# Designing a Minibinder for a Sugar O-Methyltransferase Domain Protein from Leptospira

The target is the sugar O-methyltransferase domain protein from Leptospira.

Target sequence: MLKGYTKRGEIKKILEIGGGNGNLSSILYNSLFPIQCILVDLPEMIPICAAYLSKIFPKAKIVLPNEVNKTLPKDYDFLFLTTTGIDLLPKNYVDLSVNCHSFQEMKPKQISIYFDLIQNVTKENGYFFTSNRIEKIPMGRDPYTKIQNELPNRFFEFPWKKSNQILINEISRFSRLVQLDAIGLRLERICK

Starting minibinder sequence: RRRDFNFRNFFRFLRDLKKFSFDGEELFLDAHLFFRLYSFIFPDDRDFPDEDEFRRFLRYFFR

Folding the sequences together gives this model.
Amino acid sequence: MLKGYTKRGEIKKILEIGGGNGNLSSILYNSLFPIQCILVDLPEMIPICAAYLSKIFPKAKIVLPNEVNKTLPKDYDFLFLTTTGIDLLPKNYVDLSVNCHSFQEMKPKQISIYFDLIQNVTKENGYFFTSNRIEKIPMGRDPYTKIQNELPNRFFEFPWKKSNQILINEISRFSRLVQLDAIGLRLERICK
Amino acid sequence: RRRDFNFRNFFRFLRDLKKFSFDGEELFLDAHLFFRLYSFIFPDDRDFPDEDEFRRFLRYFFR
Repeated sequence: MLKGYTKRGEIKKILEIGGGNGNLSSILYNSLFPIQCILVDLPEMIPICAAYLSKIFPKAKIVLPNEVNKTLPKDYDFLFLTTTGIDLLPKNYVDLSVNCHSFQEMKPKQISIYFDLIQNVTKENGYFFTSNRIEKIPMGRDPYTKIQNELPNRFFEFPWKKSNQILINEISRFSRLVQLDAIGLRLERICK
Repeated sequence: RRRDFNFRNFFRFLRDLKKFSFDGEELFLDAHLFFRLYSFIFPDDRDFPDEDEFRRFLRYFFR
């Protein structure tokens, strides 16, 4: 499988689904600067991530969901959206879409919605990079009401788009603590 | 003005992030994921370490 033909400056916009506390976003922004990052996450996570990014990058322009009206802003370093705001994202808007460690916690319907979003919003020949546990039973929103027999999310059963070119598809056990969790690692070139 | 990746600056940045992050396992994994993405997309960047060298630095750095 051949490497991509991307030059360093060709990655200018990144979509991240499930940005969490902002570690990956901060690495991407610092390492690929200048770029614009769109982060889609739960309303309760966004303030945590935004505060973290504001501290690390005090000069970065951060746009929060309550500052987004009916049109997508053009001037930002970090743009936060909730699931109600994803419809504002145009087709062929970003060069790279990433999801790490968040699909594994979602219900299959929500995963499918994000796979469709990524396929539409990522440019032709753009990249989709994802890493999730090979098998994970979602923690759910309320652990006290979670049903024990809930089916696991399985990385290889995600709704992968058949048109895309697979560039990386691996199982990794790489961890600081050298633990046994199997992690899927996948990079696709978006083909429409 | 310089947009090229620099390995020394990357690890300096990770060291700064570690001071703010209380979840070293997550940061360790995110740095590794970035390495895999970056090295595949930009293989001609000569200032970027090979995978074995990068793994050794990560394990030492986050030990």

The structures and binding outcomes described here were all computed, not measured.

## 1. F5P/L17P

The first step placed proline at two binder positions. F5, in the loop before helix 1, packed against the target's R8 and S31. L17, within helix 1, packed against the target's S26 and I56.

The pair was predicted to be very harmful, and the starting design remained the working design. Neither proline kept a steady contact with the target. Losses also appeared at unedited positions: the binder's F20 no longer packed on K55, nor Y38 on R8. Proline fits poorly inside a helix, so L17P probably disturbed helix 1, although the two substitutions were not separated.

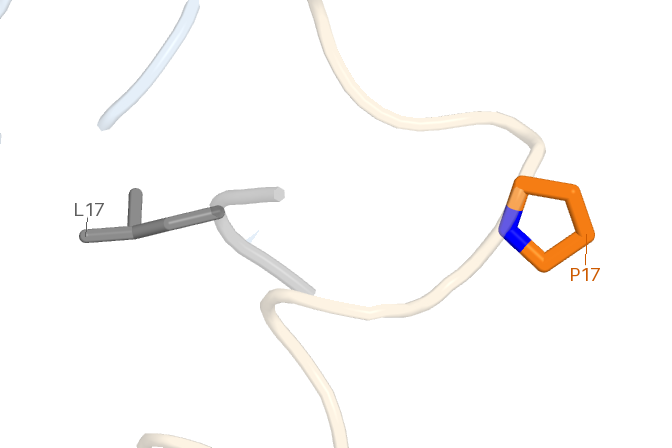
The L17P substitution, with the old side chain in gray and the new one in orange, and the old binder laid onto the new pose; no target residue is close enough to be drawn. In every panel, a dashed line is a polar contact in that particular model; the discussion ignores those that don't recur across predictions.

## 2. F5Y/L14E

The second step returned to F5, which touched the target's R8 and S31, and changed it to tyrosine. It also replaced L14, a helix 1 residue packed against the target's I27, with glutamate.

Predicted binding was much weaker, and the working design did not change. The model gave no reliable placement for the altered binder, so no new contacts can be assigned to Y5 or E14. A plausible reason is that L14E set a negative charge where a greasy side chain had met greasy I27. The contribution of F5Y remains unknown.

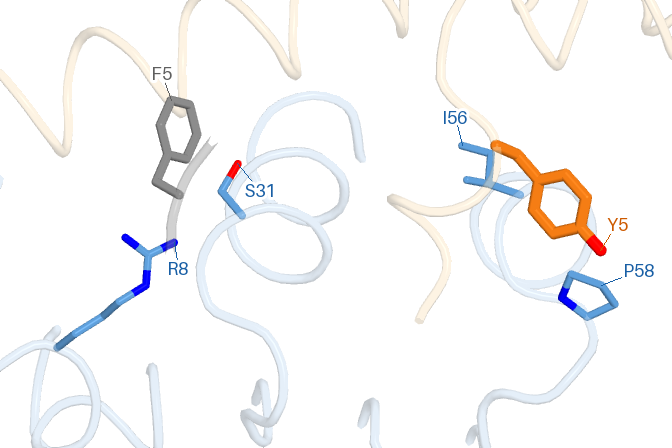
The F5Y substitution, with the variant laid onto the earlier design's pose and the target's R8, S31, I56 and P58 drawn.

## 3. R1S/D4T

This step changed two residues in the binder's leading loop. R1 had no steady contact with the target, and D4 only grazed the target's R8. They became serine and threonine.

Predicted binding was stronger, and both substitutions were carried forward into the working design. Yet the edited positions themselves changed little: S1 still had no steady contact, and T4 touched R8 as lightly as D4 had. The visible gain lay elsewhere, where the binder's D44 packed on the target's Y5 and hydrogen-bonded to it. The contacts do not show how the substitutions produced this, or whether it accounts for the improvement.

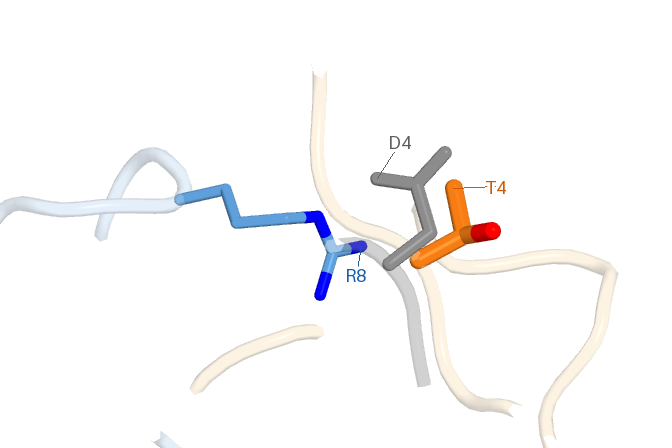
The D4T substitution, with the target's R8 drawn.

## 4. R3H/F10L

Next came a loop residue and a helix 1 residue. R3 lay lightly against the target's R8, N30 and F33, while F10 made slight contact with I27 and S31. The substitutions were histidine at position 3 and leucine at position 10.

The combination was predicted to be harmful, so neither change was kept. H3 did gain something: a hydrogen bond to the backbone of the target's N30, and packing on F33. L10 made the same slight contacts as F10. Elsewhere, the binder's L17 and F20 stopped packing on Y52, and D44 lost its hydrogen bond to Y5. Leucine is smaller than phenylalanine and has no ring, which may have cost some support at position 10, but R3H could equally have contributed.

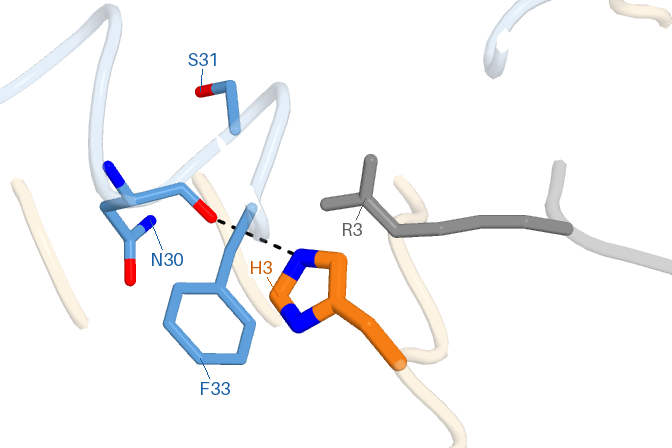
The R3H substitution, with the old binder laid onto the new pose and the target's N30, S31 and F33 drawn.

## 5. F5S/H32Y

Here the binder's F5, by now only lightly touching the target's R8 and S31, became serine. H32, in helix 2 and without a steady contact in the working design, became tyrosine.

The pair was predicted to be helpful, and S5 and Y32 joined the working design. S5 had no steady contact, whereas Y32 packed on the target's F174. Some packing disappeared elsewhere: L14 on I27, F20 on Y52 and F42 on I11. Contact between two aromatic rings, Y32 and F174, offers a likely reason for the gain, though the separate effect of F5S was not tested.

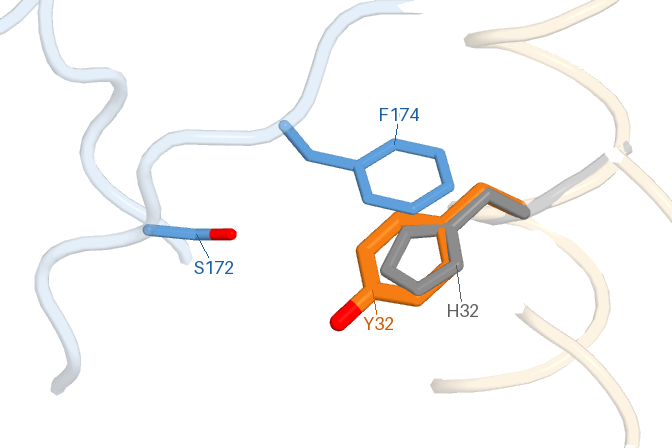
The H32Y substitution, with the target's S172 and F174 drawn.

## 6. F13Y/L37Y

Two tyrosines were introduced in this step. On helix 1, F13 packed on the target's S26, I27, N30, I56 and F57. On helix 2, L37 packed on L96 and F129.

Predicted binding fell sharply, and the working design was left as it was. Y13 kept all of its predecessor's packing and added hydrogen bonds to S26, through both its side chain and its backbone. Y37 also kept its old contacts and reached L187. Meanwhile, the binder's I41 lost its backbone hydrogen bond and packing with T6, and L17 lost its packing on I27. One possible reason is that the added hydroxyl groups sat poorly in largely greasy surroundings, a cost that the new contacts did not repay.

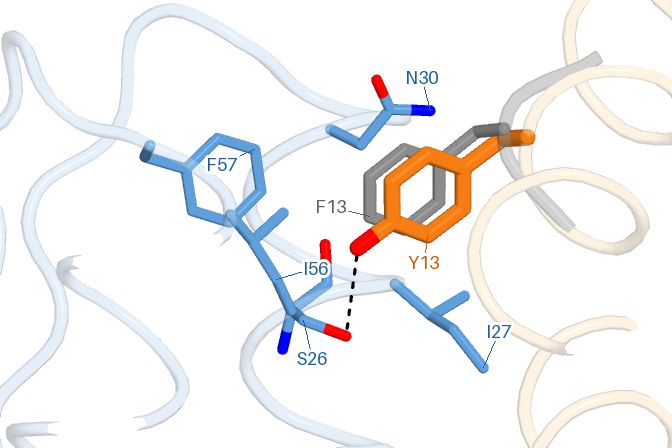
The F13Y substitution, with the target's S26, I27, N30, I56 and F57 drawn.

## 7. I41V/F42N

The edits now moved to the end of helix 2 and the loop after it. I41 packed on the target's T6 and Y127 and shared a backbone hydrogen bond with T6. F42 packed on T6, K7, R8 and L32. They were changed to valine and asparagine.

This was predicted to be harmful, and I41 and F42 stayed in the working design. V41 packed on I11 instead of T6 and Y127, and N42 made only faint contact with L32. The binder's E25 gained a hydrogen bond to the backbone of L177, but Y38 lost its hydrogen bond to R8. Both replacements were smaller, and the loss of nonpolar surface is a reasonable explanation for the pair, without showing which mattered more.

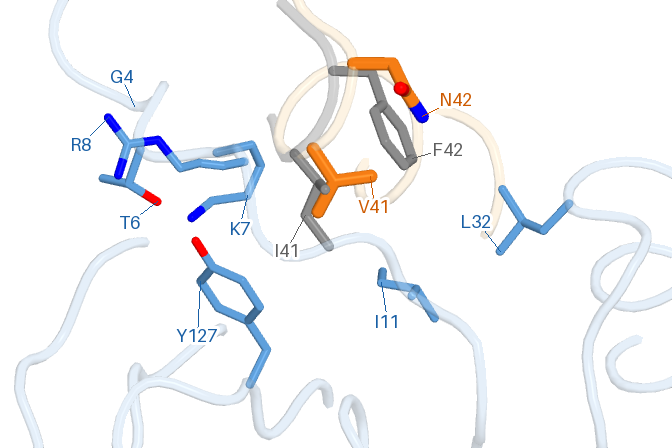
The I41V and F42N substitutions, with the target's G4, T6, K7, R8, I11, L32 and Y127 drawn.

## 8. N6Q/L37W

This step lengthened the binder's N6, which began helix 1 and hydrogen-bonded to the target's R8, to glutamine. It also exchanged L37, packed on L96 and F129, for tryptophan.

Predicted binding was weaker, and the working design stood. Q6 lost the hydrogen bond to R8 and only skimmed N30 and F33. W37 packed more widely, on L28, L96, F129 and L187, but I41 lost its backbone hydrogen bond with T6 and F10 its packing on I27. The missing polar contact with R8 may explain part of the decline. The broader contact of W37 was evidently not enough to offset the losses.

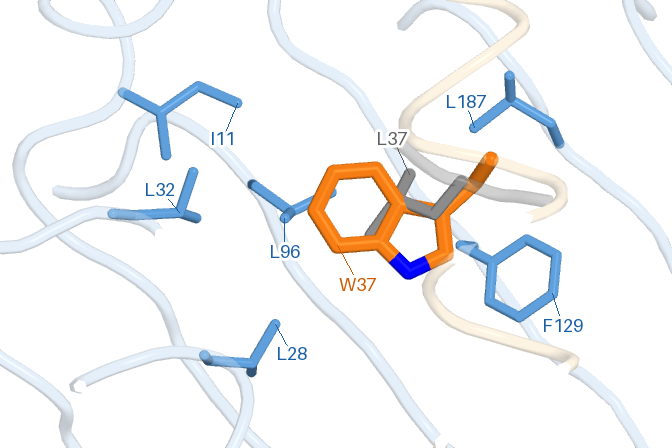
The L37W substitution, with the target's I11, L28, L32, L96, F129 and L187 drawn.

## 9. L33R/F34H

Neighboring helix 2 residues were changed together. L33 packed on the target's C100, F129 and S131, and F34 on I27, L28 and S31. Arginine replaced the first and histidine the second.

The pair was predicted to be very harmful and was not retained. Both new side chains kept the old packing and added hydrogen bonds: R33 to the side chain and backbone of S131, and H34 to S31. The binder's L29 lost its packing on H101, and Y38 its hydrogen bond to R8. The likeliest cost was putting a charged arginine where leucine had packed, though H34 may have added to it.

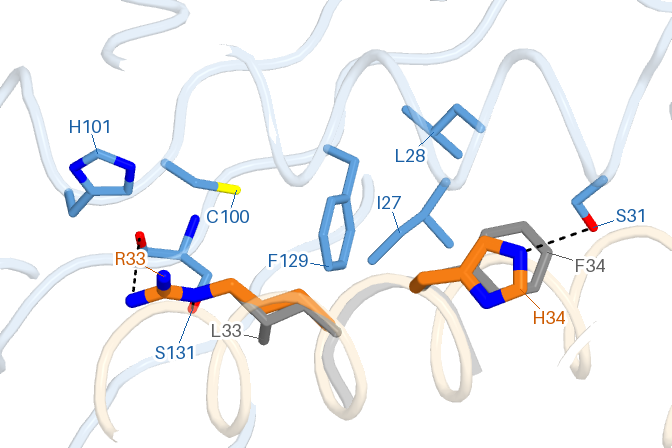
The L33R and F34H substitutions, with the target's I27, L28, S31, C100, H101, F129 and S131 drawn.

## 10. I41R/R59N

I41 was tested again, this time as arginine; it packed on the target's T6 and Y127 and held a backbone hydrogen bond with T6. In helix 3, R59, which lightly touched S175, became asparagine.

Predicted binding was much weaker, and neither substitution was carried forward. R41 formed a salt bridge with the target's E10 and still packed on Y127, but its links to T6 were gone. N59 had only slight contact with R176. Contacts made by L37 with L96, Y38 with R8 and P43 with Y5 were also lost. The new salt bridge probably failed to make up for replacing a nonpolar side chain with a charged one, although R59N was not examined alone.

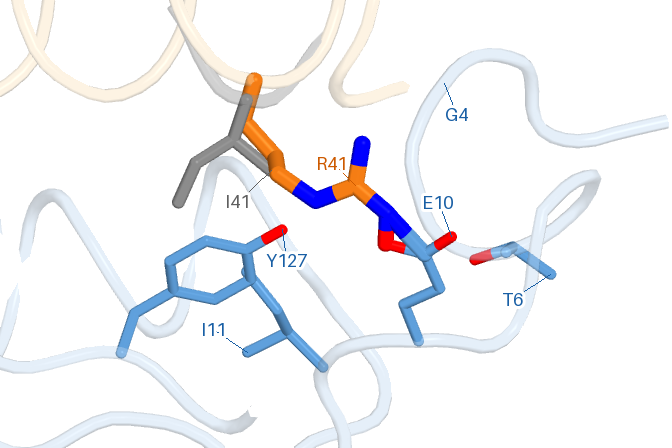
The I41R substitution, with the target's G4, T6, E10, I11 and Y127 drawn.

## 11. F13Y/L29P

F13Y was paired with a different partner in this step. F13 again packed on the target's S26, I27, N30, I56 and F57. L29, in helix 2, packed on H101 and was changed to proline.

The result was predicted to be very harmful, leaving the working design intact. Y13 preserved the packing and hydrogen-bonded to S26, while P29 had no steady target contact. L14 gained packing on I27 and I41 on I11, but L17 lost its packing on I27. Proline's poor fit within a helix is a likely reason, but F13Y was also present and its share cannot be isolated.

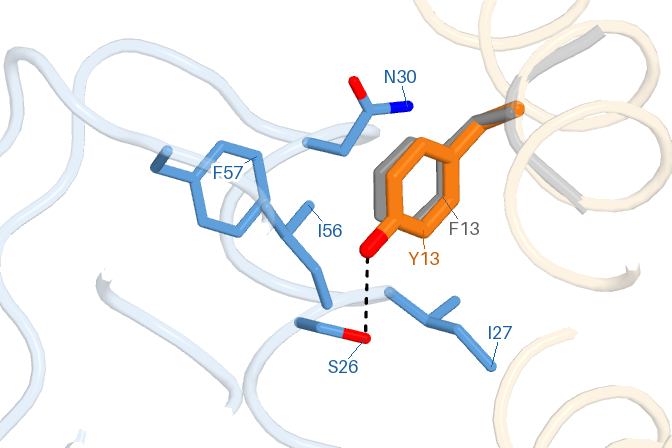
The F13Y substitution, with the target's S26, I27, N30, I56 and F57 drawn.

## 12. N9R/F34W

On helix 1, N9 lightly touched the target's N30 and S31 and was changed to arginine. On helix 2, F34 packed on I27, L28 and S31 and was changed to tryptophan.

Predicted binding was weaker, and the working design kept N9 and F34. R9 had only slight contact with N30. W34 packed on I27 and S31 and hydrogen-bonded to S31, but no longer packed on L28. The binder's S21 gained a hydrogen bond to N23, while Y38 lost packing on L32. Tryptophan's larger size may have suited this position less well, but N9R could also have been responsible.

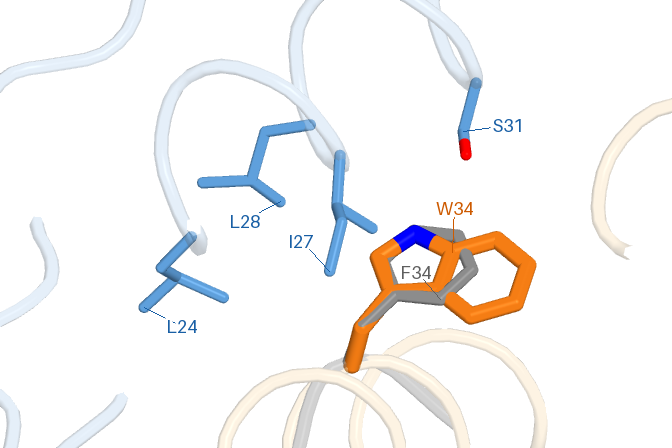
The F34W substitution, with the target's L24, I27, L28 and S31 drawn.

## 13. N6D/A31L

The binder's N6, hydrogen-bonded to the target's R8, became aspartate. A31, a small helix 2 residue that brushed I27, became leucine.

The two together were predicted to be harmful and were set aside. D6 had no steady contact with the target, despite carrying a charge opposite to that of R8. L31 did pack on I27; F20 also gained packing on Y52, and L29 on I183. The lost hydrogen bond at position 6 is one plausible reason, since greasy contact increased elsewhere, but A31L may have had a cost that the contacts do not reveal.

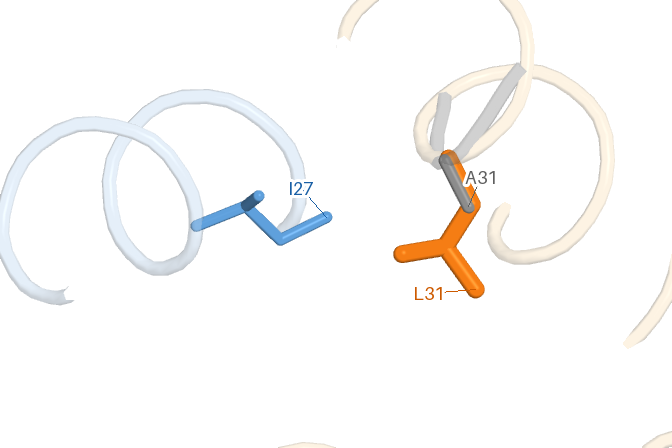
The A31L substitution, with the target's I27 drawn.

## 14. F10A/R59K

F10, packed on the target's I27 from helix 1, was cut back to alanine. R59, in slight contact with S175 from helix 3, became lysine.

Predicted binding was much weaker, and the working design was unchanged. A10 retained only faint contact with N30 and S31. K59 packed on F174, and L14 gained packing on I27. Losing the large aromatic side chain at position 10 probably mattered, although R59K was tested at the same time.

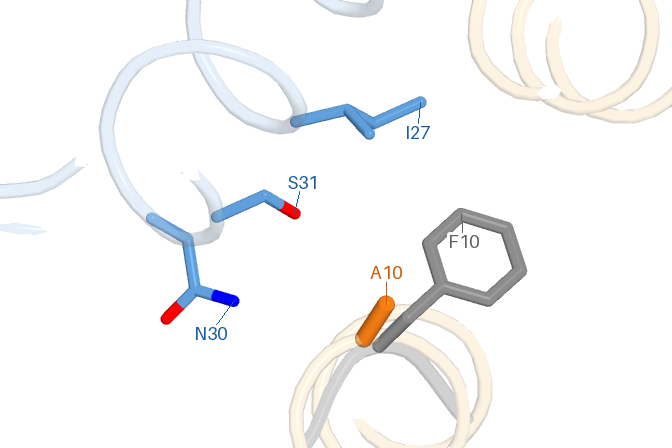
The F10A substitution, with the target's I27, N30 and S31 drawn.

## 15. F20E/L29E

This step replaced two greasy residues with glutamate. F20, near the end of helix 1, packed on the target's K55 and I56. L29, in helix 2, packed on H101.

The substitutions were predicted to be helpful together, and both entered the working design. E20 formed a salt bridge with K55, and E29 a hydrogen bond with H101. The binder's R59 also began to pack on F174, while I41 lost its backbone hydrogen bond with T6 and P43 its packing on Y5. The pairing of negative E20 with positive K55 is a likely contributor, but the two glutamates were not tested separately.

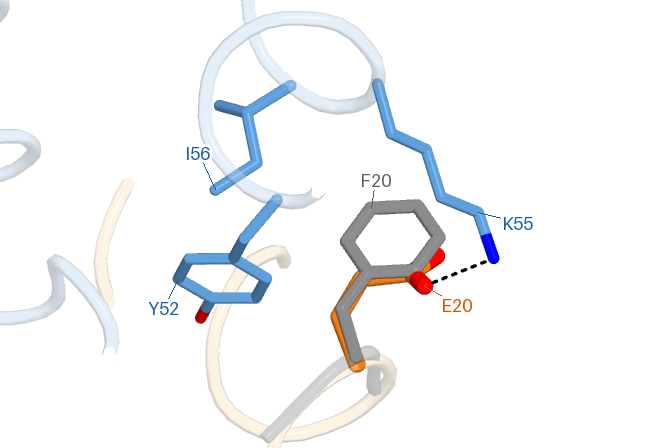
The F20E substitution, with the target's Y52, K55 and I56 drawn.

## 16. F34A/F42N

Both residues in this step were phenylalanines. F34, on helix 2, packed on the target's I27, L28 and S31 and became alanine. F42, in the following loop, packed on T6, K7, R8 and L32 and became asparagine.

The change was predicted to be harmless, with binding essentially level, so the working design was not replaced. A34 still packed on I27, while N42 only lightly touched L32. L37 gained packing on L28, Y38 on S31 and F40 on Y127. Against that, E25 lost its salt bridge with R176 and its packing on L177, and F40 its packing on I168. The new packing by neighboring residues may have compensated for the smaller side chains.

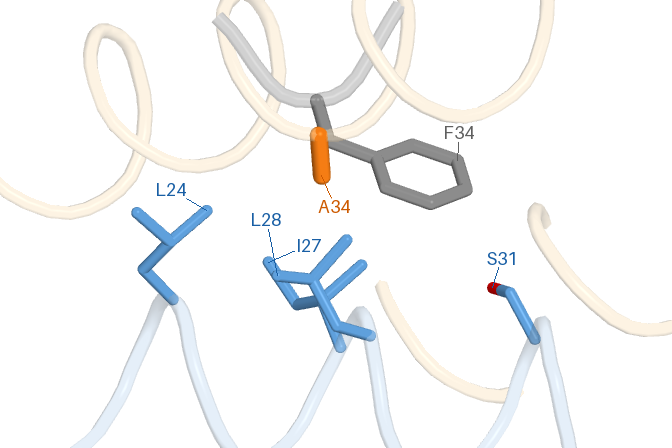
The F34A substitution, with the target's L24, I27, L28 and S31 drawn.

## The resulting design

The best design overall was the one from step 15, which carries R1S, D4T, F5S, H32Y, F20E and L29E. Its predicted binding was much stronger than that of the starting design, and its interface was modelled with confidence.

Final minibinder sequence: SRRTSNFRNFFRFLRDLKKESFDGEELFEDAYLFFRLYSFIFPDDRDFPDEDEFRRFLRYFFR

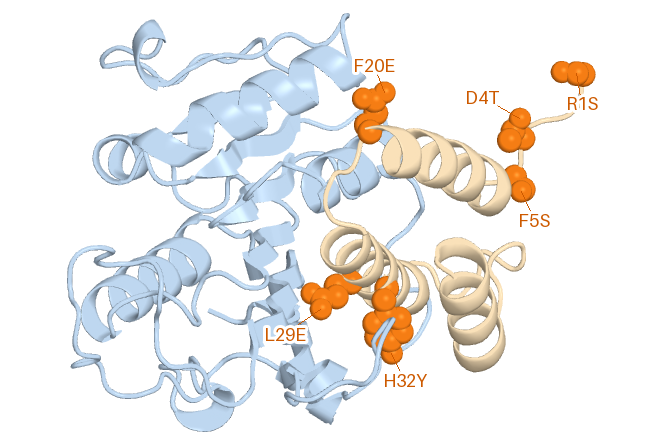
The whole final complex, with the target in pale blue, the binder in pale orange, and the side chains that differ from the start shown as orange spheres.

## What this target wants from a binder

The predictions favor a greasy core with polar contacts placed around it. On helix 1, F10 and F13 face the target's I27, and F13 also reaches I56 and F57. Leucine and alanine at position 10, and tyrosine at position 13, appeared only in weaker combinations. Phenylalanine is therefore the safer choice at both, though no partner was ruled out. L14 and L17 also favor staying nonpolar.

On helix 2, L33 and L37 meet a surface that includes F129. Arginine at 33, and tyrosine or tryptophan at 37, came with weaker predictions even where contacts were gained. I41 likewise looks best left as isoleucine. Position 34 seems more forgiving: alanine was tolerated alongside F42N, while histidine and tryptophan appeared in weaker pairs. Asparagine at 42 was tolerated in one pair and not in another, so its effect depends on context or partner.

Charge is favored where the target offers a match. E20 pairs with K55, E25 with R176, and R36 with E170, while E29 hydrogen-bonds to H101. N6 and Y38 both hydrogen-bond to R8, and neither glutamine nor aspartate at position 6 kept that bond. An aromatic residue at 32 suits F174, which R55 and R59 also pack against.

The predictions advise against proline within the helices and against charge in the greasy core. They also caution against counting a new hydrogen bond or wider packing as a gain in itself, because several weaker variants had one or both.